# Reading a nanobody interface on a cubilin CUB domain

The target is a CUB domain from rat cubilin, a receptor that helps take up vitamin B12 in the gut and recover proteins in the kidney.

Target sequence: CGGRIMTDSSDTIFSPLYPHNYLHNQNCSWIIEAQPPFNHITLSFTHFQLQNSTDCTRDFVEILDGNDYDAPVQGRYCGFSLPHPIISFGNALTVRFVTDSTRSFEGFRAIYSAS

The binder is a 126-residue nanobody whose three variable loops are called CDR1, CDR2 and CDR3.

Starting sequence: QVQLVESGGGPVEAGGSLRLSCAASGRTDDLYAMAWFRQAPGKEREFLSVLIWFVNVASIADSVKGRFTMSRDPAKITVYLQMNGLKPEDTAVYYCAAGLPGEGYNVDKAEYYSDWGQGTQVTVSS

Predicted complex (target, then binder):
């Protein structure tokens, strides 16, 4: 699950098995980079339904502003609320999807777009 | 509250095109999404498309992908549904809906949307 995406348009990423409940013990990463002439990536959620936990320590989507795992964290999200849309400062976003060994839900559907 | 007014419906021959409009007014400065749904007689409302307002990104339901597109005019706070290659199966009342942040978690569901238009009838003859 996950992968590296170079884009000059829009497309969708999903939690595994979407719209069915996601799997336990997942660690997926999407690295999304804008192709020239585009300079930024936007990310919008159309469905978001993850196991809720204090500080999102169980199941979460974490968004990094950059193209590697050491990039600054924009936010970490769980529960049943759509995250606000995100625009990268540079030319890439990294999306991490991490789940623990219990409880799963329908997961997420998000649209990325080069801009 | 957001007030929504749809227009552009009517009769059309199979294979034809229509463009629906939905103008929003009222408390519009915090819109998250605007969407199109339709409802044929005896059926539940069917999700067609959504536009995420802040980033101007649209998503189209698989059932109409390739034939329908969604766009906006931000100056008029208006969204459009361009419908091409219309079929008799597209006959329905078409509804515009608006949703705000924090109201729910799935924009494909009618329950997400707090404000609805009155609908506009589209009738496709064979």
């Amino acid at each position: 699950c996950g992968g590296r995406i170079m884009t000059d348009s829009s497309d969708t990423i999903f939690s595994p098995l979407y719209p069915h409940n996601y799997l336990h013990n997942q660690n997926c990463s999407w690295i999304i980079e804008a192709q020239p002439p585009f300079n930024h990536i936007t990310l919008s959620f159309t469905h978001f339904q993850l196991q809720n936990s204090t500080d999102c320590t169980r199941d979460f989507v974490e968004i990094l502003d950059g193209n590697d795992y050491d990039a600054p964290v924009q936010g970490r999200y769980c529960g049943f609320s759509l995250p606000h849309p995100i625009i990268s400062f540079g030319n890439a976003l990294t999306v991490r999807f991490v789940t623990d060994s219990t409880r799963s839900f329908e997961g997420f559907r998000a649209i990325y777009s080069a801009s | 509250q957001v007030q929504l007014v749809e227009s552009g419906g009517g009769p059309v021959e199979a294979g034809g095109s229509l463009r629906l409009s939905c103008a929003a007014s009222g408390r519009t400065d915090d819109l998250y999404a605007m969407a199109w749904f339709r409802q044929a007689p005896g059926k539940e409302r069917e999700f067609l498309s959504v536009l995420i307002w802040f980033v101007n990104v649209a998503s189209i339901a698989d059932s109409v992908k390739g034939r329908f597109t969604m766009s906006r005019d931000p100056a008029k706070i208006t969204v459009y549904l361009q419908m091409n290659g219309l079929k008799p199966e597209d006959t329905a009342v078409y509804y515009c809906a608006a949703g705000l942040p924090g109201e729910g978690y799935n924009v494909d569901k009618a329950e997400y949307y707090s404000d609805w238009g009155q609908g506009t009838q589209v009738t496709v003859s064979s």

The site on the target combines strand residues (Thr42, Ser44 to Gln49, Arg109, Ile111 and Ser113) with loop residues (Tyr18, Phe80 to Pro85, and Ile87). Numbering runs sequentially along each chain and follows no antibody scheme.

Every complex here is a computed model, and every binding outcome is a prediction rather than a measurement. Each round changes the parent, meaning the best binder so far.

## CDR3 and CDR2 along the strands

Does p.Tyr105Asp, in CDR3, hurt binding? Yes, the prediction is much worse. In the parent, Tyr105 makes a backbone-to-backbone hydrogen bond with target Phe48 and rests against target Gln49 and Phe80. With aspartate, the binder finds no reliable placement. A short, charged side chain probably cannot replace the broad ring beside Phe80.

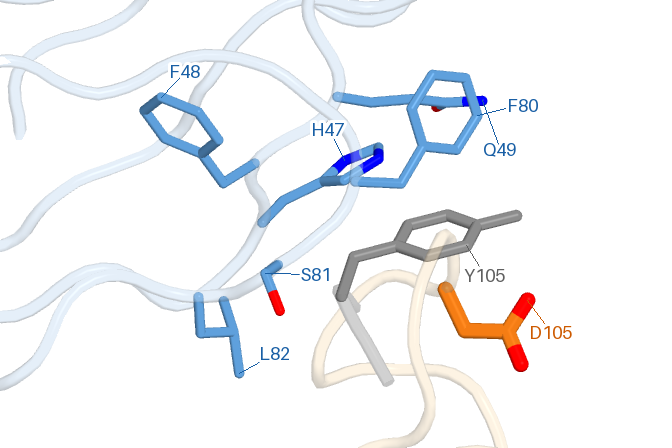
The p.Tyr105Asp variant is laid onto the parent's pose near target Phe48, Gln49 and Phe80, with the old side chain gray, the new one orange and target residues blue. Only one of the repeated predictions is pictured each time, with dashes for its possible hydrogen bonds; the text follows the consensus of the predictions, so the two can differ.

After p.Ile52Thr, in CDR2, does the binder hold the target more or less avidly? Far less avidly, the model suggests. Ile52 lies against target Ser44, whereas the threonine variant has no dependable pose. Threonine keeps the branched shape but is smaller and more polar, so hydrophobic bulk seems to matter even opposite a serine.

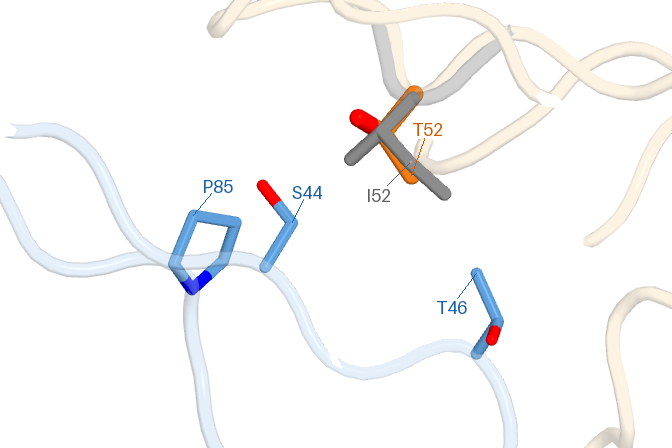
The p.Ile52Thr variant is overlaid on the parent's pose beside target Ser44, Thr46 and Pro85.

Would swapping the parent for the CDR3 variant p.Asp108Glu improve our hit? Yes, it is a predicted improvement. Asp108 only grazes target Thr46 and Arg109, while Glu108 forms a salt bridge with Arg109. The charge is the same, but the extra methylene apparently brings it within reach of the arginine. Glu108 is carried forward.

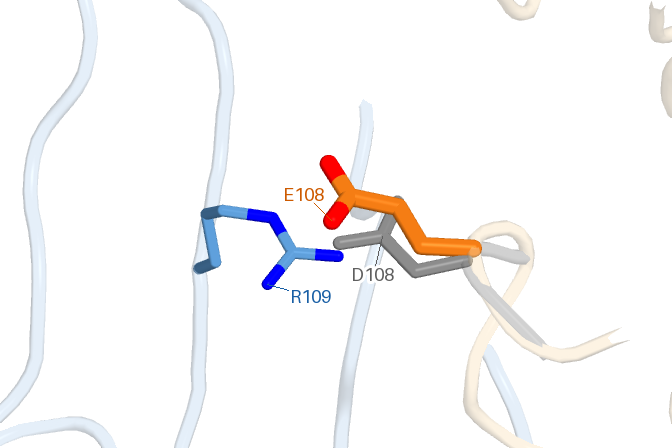
The p.Asp108Glu change is shown with target Arg109.

Is the p.Asn106Ser variant, also in CDR3, a stronger binder than the parent? No, it is predicted to be weaker. Asn106 both hydrogen-bonds to target His47 and leans on it. Serine does likewise and adds a bond to the backbone of target Thr46. Nearby, binder Gly104 gains a backbone bond with target Leu82, and binder Tyr105 meets His47. These gains do not explain the decline, a reminder that more contacts need not mean a better design.

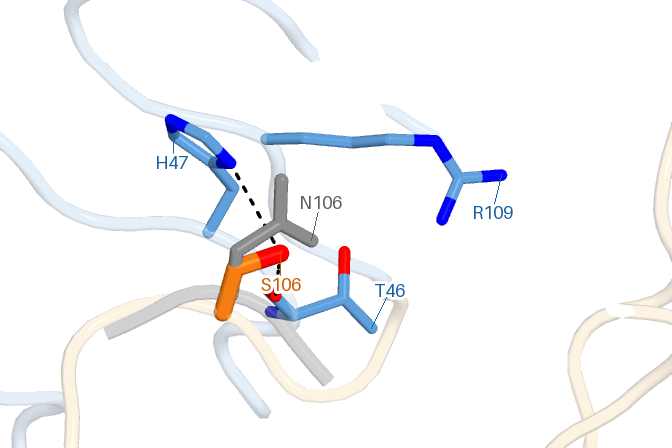
The p.Asn106Ser change sits near target Thr46, His47 and Arg109.

## CDR1 and the middle of CDR3

What is the verdict on p.Tyr32Lys, in CDR1? It is computed to be severely detrimental. Tyr32 hydrogen-bonds to the backbone of target Phe45 and Pro83 and nestles against target Leu82 and Pro85, linking a strand to a loop. The lysine variant yields no trustworthy complex. A flexible, charged chain is probably a poor substitute for a rigid ring among these nonpolar neighbours.

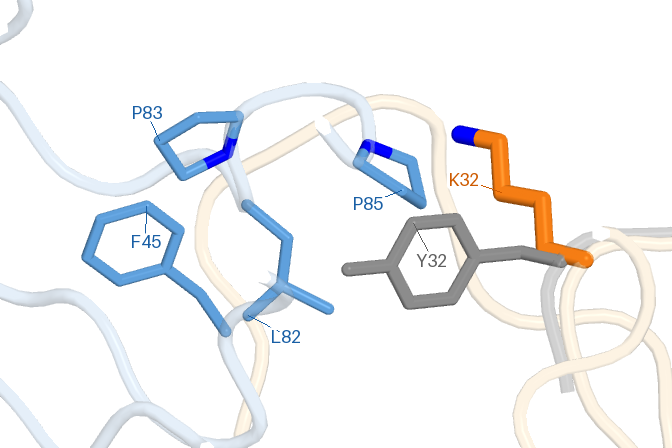
The p.Tyr32Lys variant is placed on the parent's pose among target Phe45, Leu82, Pro83 and Pro85.

Does p.Glu108Tyr improve binding? No, it makes predicted binding worse. The salt bridge gives way to hydrogen bonds with target Thr46 and Arg109, plus packing against Thr46. Other contacts rearrange: binder Ile52 moves from target Ser44 to Thr46, binder Val55 trades target Pro85 for Ser44, and binder Phe54 reaches target Thr42. Binder Tyr32 also loses its bond to target Pro83. The missing charge pair, the reshuffling or both may be responsible, and Glu108 stays.

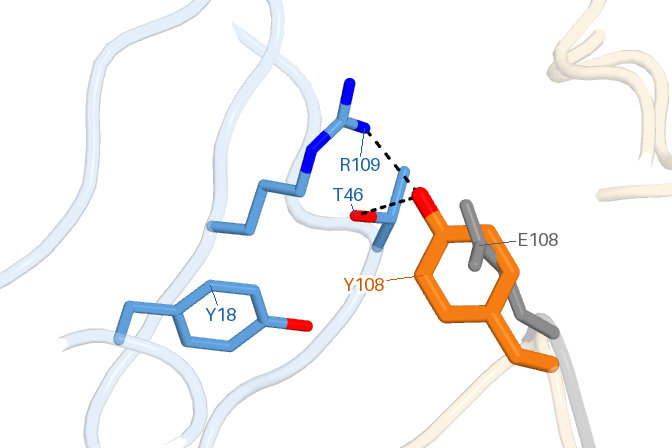
The p.Glu108Tyr change appears with target Tyr18, Thr46 and Arg109.

Does p.Asn106Gly hurt binding? Yes, badly, according to the prediction. Glycine has no side chain to take over asparagine's hold on target His47, and the model cannot place the binder with confidence. Serine, which keeps that hold, costs less. This suggests that a polar side chain matters here, though glycine may also loosen the loop.

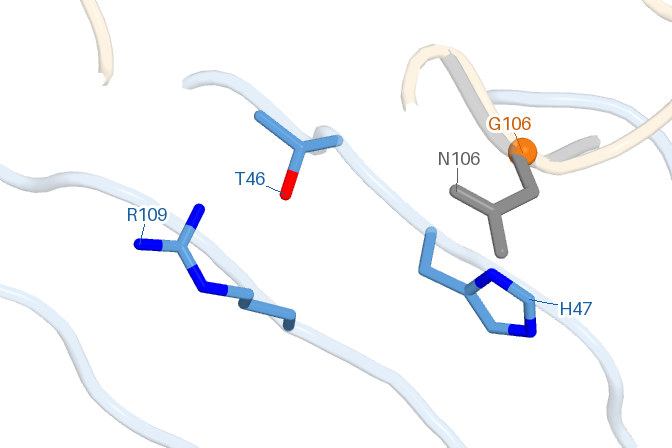
The p.Asn106Gly change is shown beside target Thr46, His47 and Arg109.

After p.Tyr105Phe, does the binder hold on more or less avidly? Apparently neither, as predicted binding looks unchanged. Phenylalanine preserves the backbone bond to target Phe48 and the packing against target Gln49 and Phe80. Set beside the aspartate result, this implies that the ring matters and the hydroxyl is dispensable. The parent keeps Tyr105.

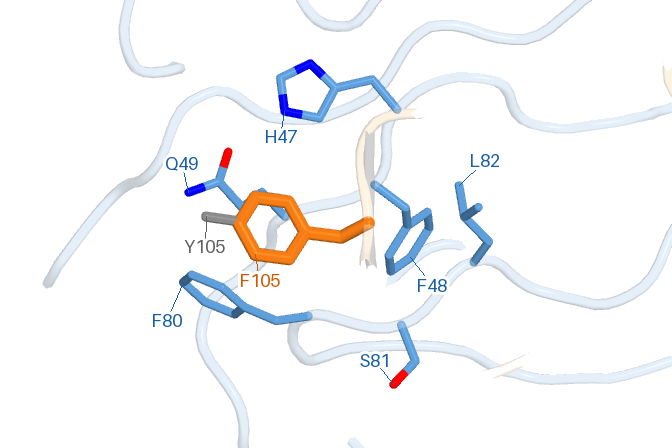
The p.Tyr105Phe change is drawn with target residues including Phe48, Gln49 and Phe80.

Would a variant combining p.Tyr32Phe and p.Glu108Tyr improve our hit? No, it is a large predicted setback. Phe32 lacks the hydroxyl that can bond to the target backbone, Tyr108 cannot make the salt bridge to target Arg109, and no credible pose emerges. Tyr108 alone does less harm, which suggests that the hydroxyl at position 32 matters. However, Phe32 is not tested by itself, so the damage may depend on the pair.

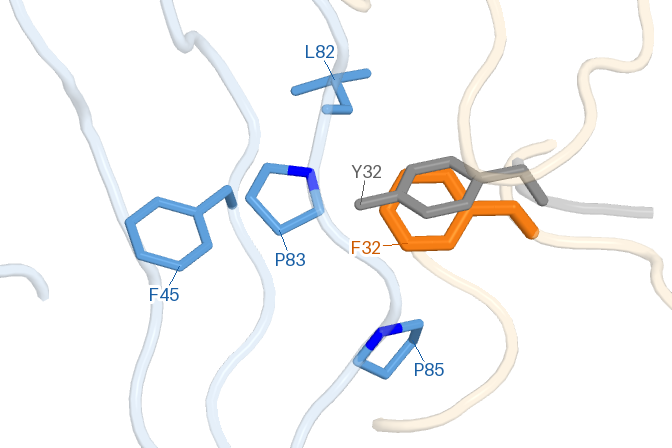
The p.Tyr32Phe change is shown among target Phe45, Leu82, Pro83 and Pro85.

## The target loop from Phe80 to Ile87

Is a variant with p.Phe54Ala in CDR2 and p.Pro101Ala in CDR3 a stronger binder than the parent? Yes, it is predicted to be stronger. Phe54 lies against target Pro85 and Ile87, and Pro101 against target His84. Afterwards, Ala54 merely brushes Pro85, and Ala101 does the same to His84. Reduced contact does not explain the gain, although the loops may settle more comfortably. Neither change can take the credit alone, and both are carried forward.

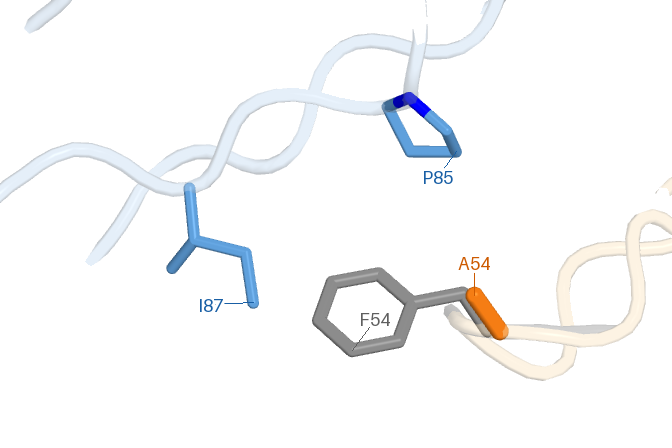
The p.Phe54Ala change is shown next to target Pro85 and Ile87.

What is the verdict on p.Gly104Arg, in CDR3? It is predicted to be detrimental. Gly104 skims target Phe80, Ser81 and Leu82, and arginine makes only faint contact with Phe80 and Leu82. The contacts offer little explanation. Perhaps the loop benefits from glycine's backbone freedom, and arginine finds no partner to repay its loss.

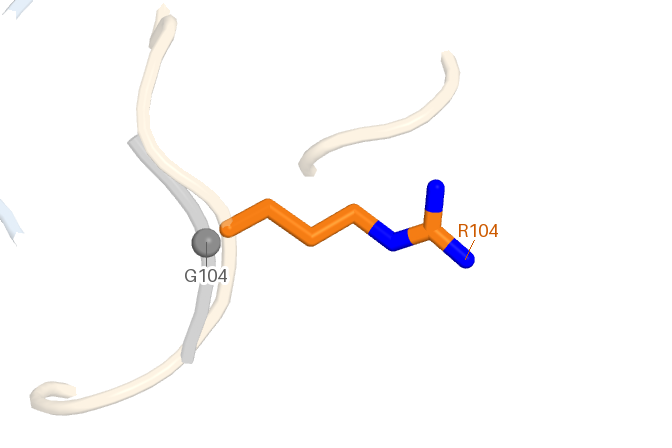
The p.Gly104Arg change is shown with no target residue close enough to be drawn.

## CDR2 and the base of CDR3

Does p.Ser59Arg, in CDR2, improve binding? No, it makes predicted binding much worse. Ser59 hydrogen-bonds to target Arg109 in the starting model, while the arginine variant has no convincing pose. A long, positive side chain here plausibly crowds and repels the very residue that binder Glu108 pairs with.

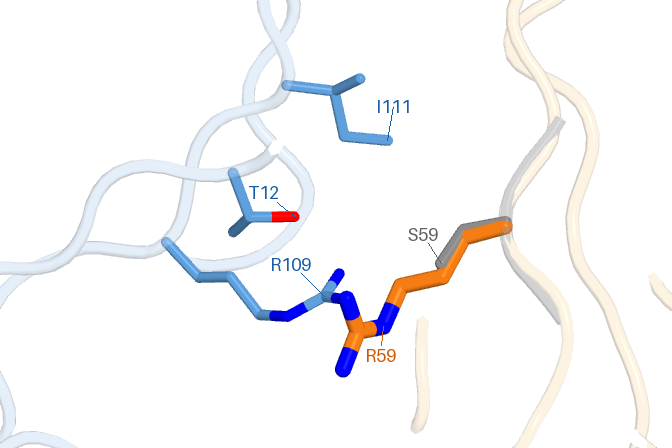
The p.Ser59Arg variant is laid onto the parent's pose near target Thr12, Arg109 and Ile111.

Does p.Gly99Arg, at the base of CDR3, hurt binding? Yes, the predicted loss is large. Gly99 has no lasting contact with the target. Arginine just reaches target Leu82, and binder Tyr112 loses its packing against that leucine. A charge may be poorly accommodated in this nonpolar neighbourhood, but such small contact differences leave the cause uncertain.

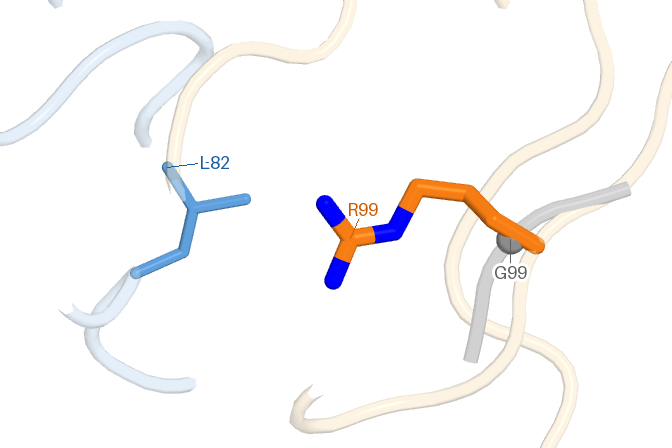
The p.Gly99Arg change is shown with target Leu82.

After p.Val57Ser, in CDR2, is binding more or less avid? Neither, it seems, for the prediction is about the same. Valine and serine both sit against target Ile111, so this contact appears to tolerate a smaller, polar side chain. The parent keeps Val57.

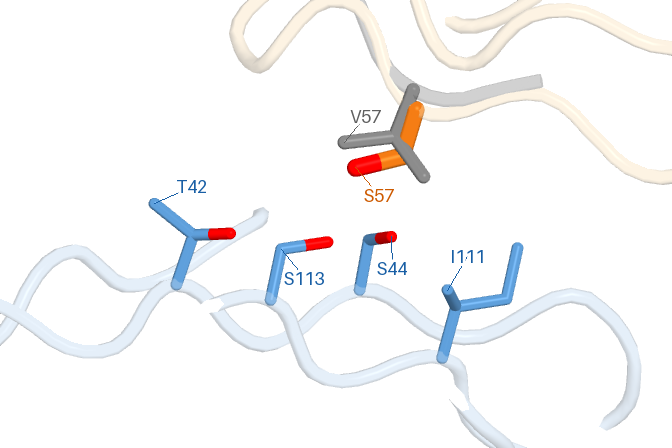
The p.Val57Ser change appears near target Thr42, Ser44, Ile111 and Ser113.

Would swapping the parent for the p.Ser59Tyr variant improve our hit? No, it is a predicted setback. Tyrosine lies against target Arg109 and Ile111 but lacks serine's hydrogen bond. Both larger residues tried here fare worse, the neutral one less so, which suggests that bulk is unwelcome and positive charge adds to the cost.

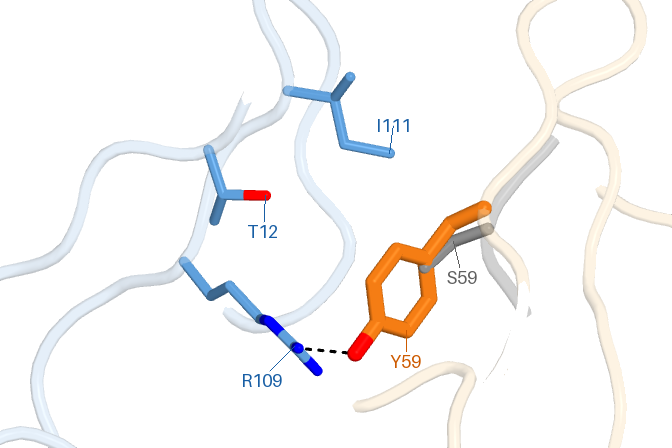
The p.Ser59Tyr change is shown with target Thr12, Arg109 and Ile111.

Is the p.Gly99Leu variant a stronger binder than the parent? Yes, the model predicts so. Where glycine makes no steady contact, leucine lightly touches target Leu82, and binder Tyr112 again loses its contact there. Arginine gives the same pattern with the opposite outcome, so the contacts cannot explain the difference. A nonpolar side chain may fill space or steady the loop where a charged one cannot. Leu99 is carried forward.

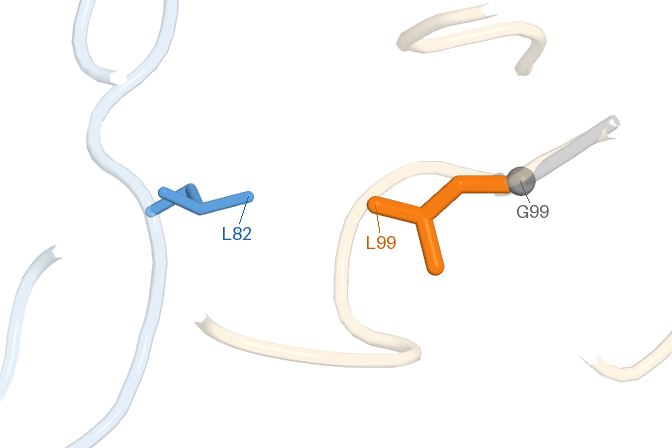
The p.Gly99Leu change is shown beside target Leu82.

## CDR1 between strand and loop

What is the verdict on p.Tyr32Arg? It is predicted to be strongly detrimental. The binder shifts its pose, and tyrosine's contacts with target Phe45, Leu82, Pro83 and Pro85 disappear. Arg32 instead hydrogen-bonds to target Thr42 and lies against target Ile87, which binder Val55 no longer contacts. As with lysine, a long, positive side chain seems unable to anchor the binder as tyrosine does.

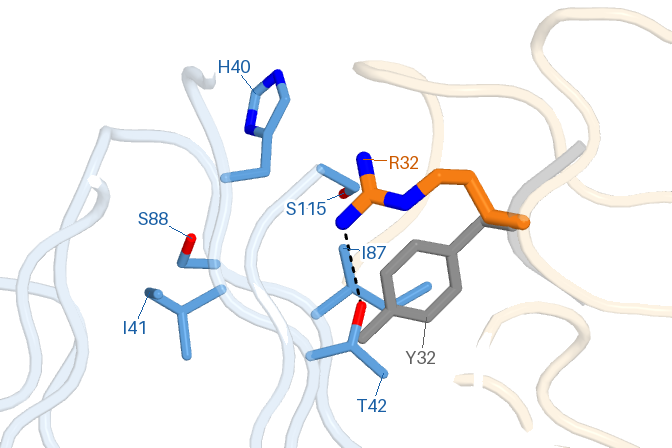
The parent is laid onto the new pose of the p.Tyr32Arg variant, near target residues including Thr42 and Ile87.

## What this target wants

The best design carries p.Phe54Ala, p.Gly99Leu, p.Pro101Ala and p.Asp108Glu. It is predicted to bind far better than the starting nanobody, with a confidently modelled interface.

Final sequence: QVQLVESGGGPVEAGGSLRLSCAASGRTDDLYAMAWFRQAPGKEREFLSVLIWAVNVASIADSVKGRFTMSRDPAKITVYLQMNGLKPEDTAVYYCAALLAGEGYNVEKAEYYSDWGQGTQVTVSS

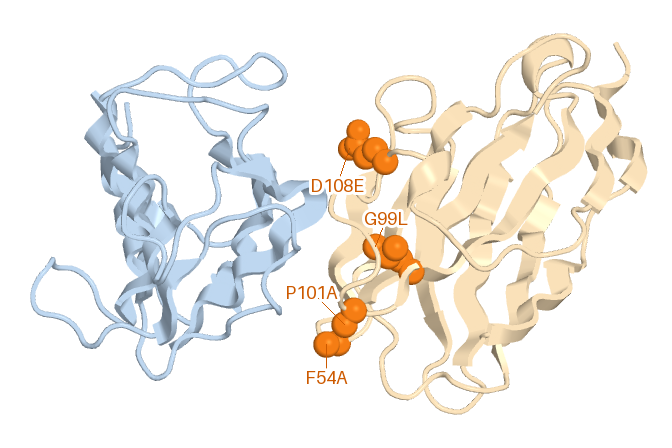
The whole final complex shows the target in pale blue and the binder in pale orange, with side chains that differ from the start as orange spheres.

The predictions favor tyrosine at binder position 32, with its ring against target Leu82 and Pro85 and its hydroxyl available to the target backbone. In CDR3, they favor an aromatic ring at 105 beside target Phe80, asparagine at 106 for target His47, and glutamate at 108 to reach target Arg109. The backbones of binder Tyr105 and Val107 bond to target Phe48 and Thr46, fastening the loop along the strand.

In CDR2, the models prefer hydrophobic isoleucine at 52 against target Ser44 and accept valine or serine at 57. Binder Val55, never varied, covers target Thr42, Pro85 and Ile87. Small serine is preferred at 59, although its hydrogen bond is not among the final model's contacts. At the margins, the predictions favor leucine at 99, glycine at 104, and alanines at 54 and 101 as a pair.

They argue against removing the ring at 105, shrinking 52 or 106, and adding bulk at 59 or a ring at 108. Positive side chains fare worse wherever they are tried, at binder positions 32, 59, 99 and 104.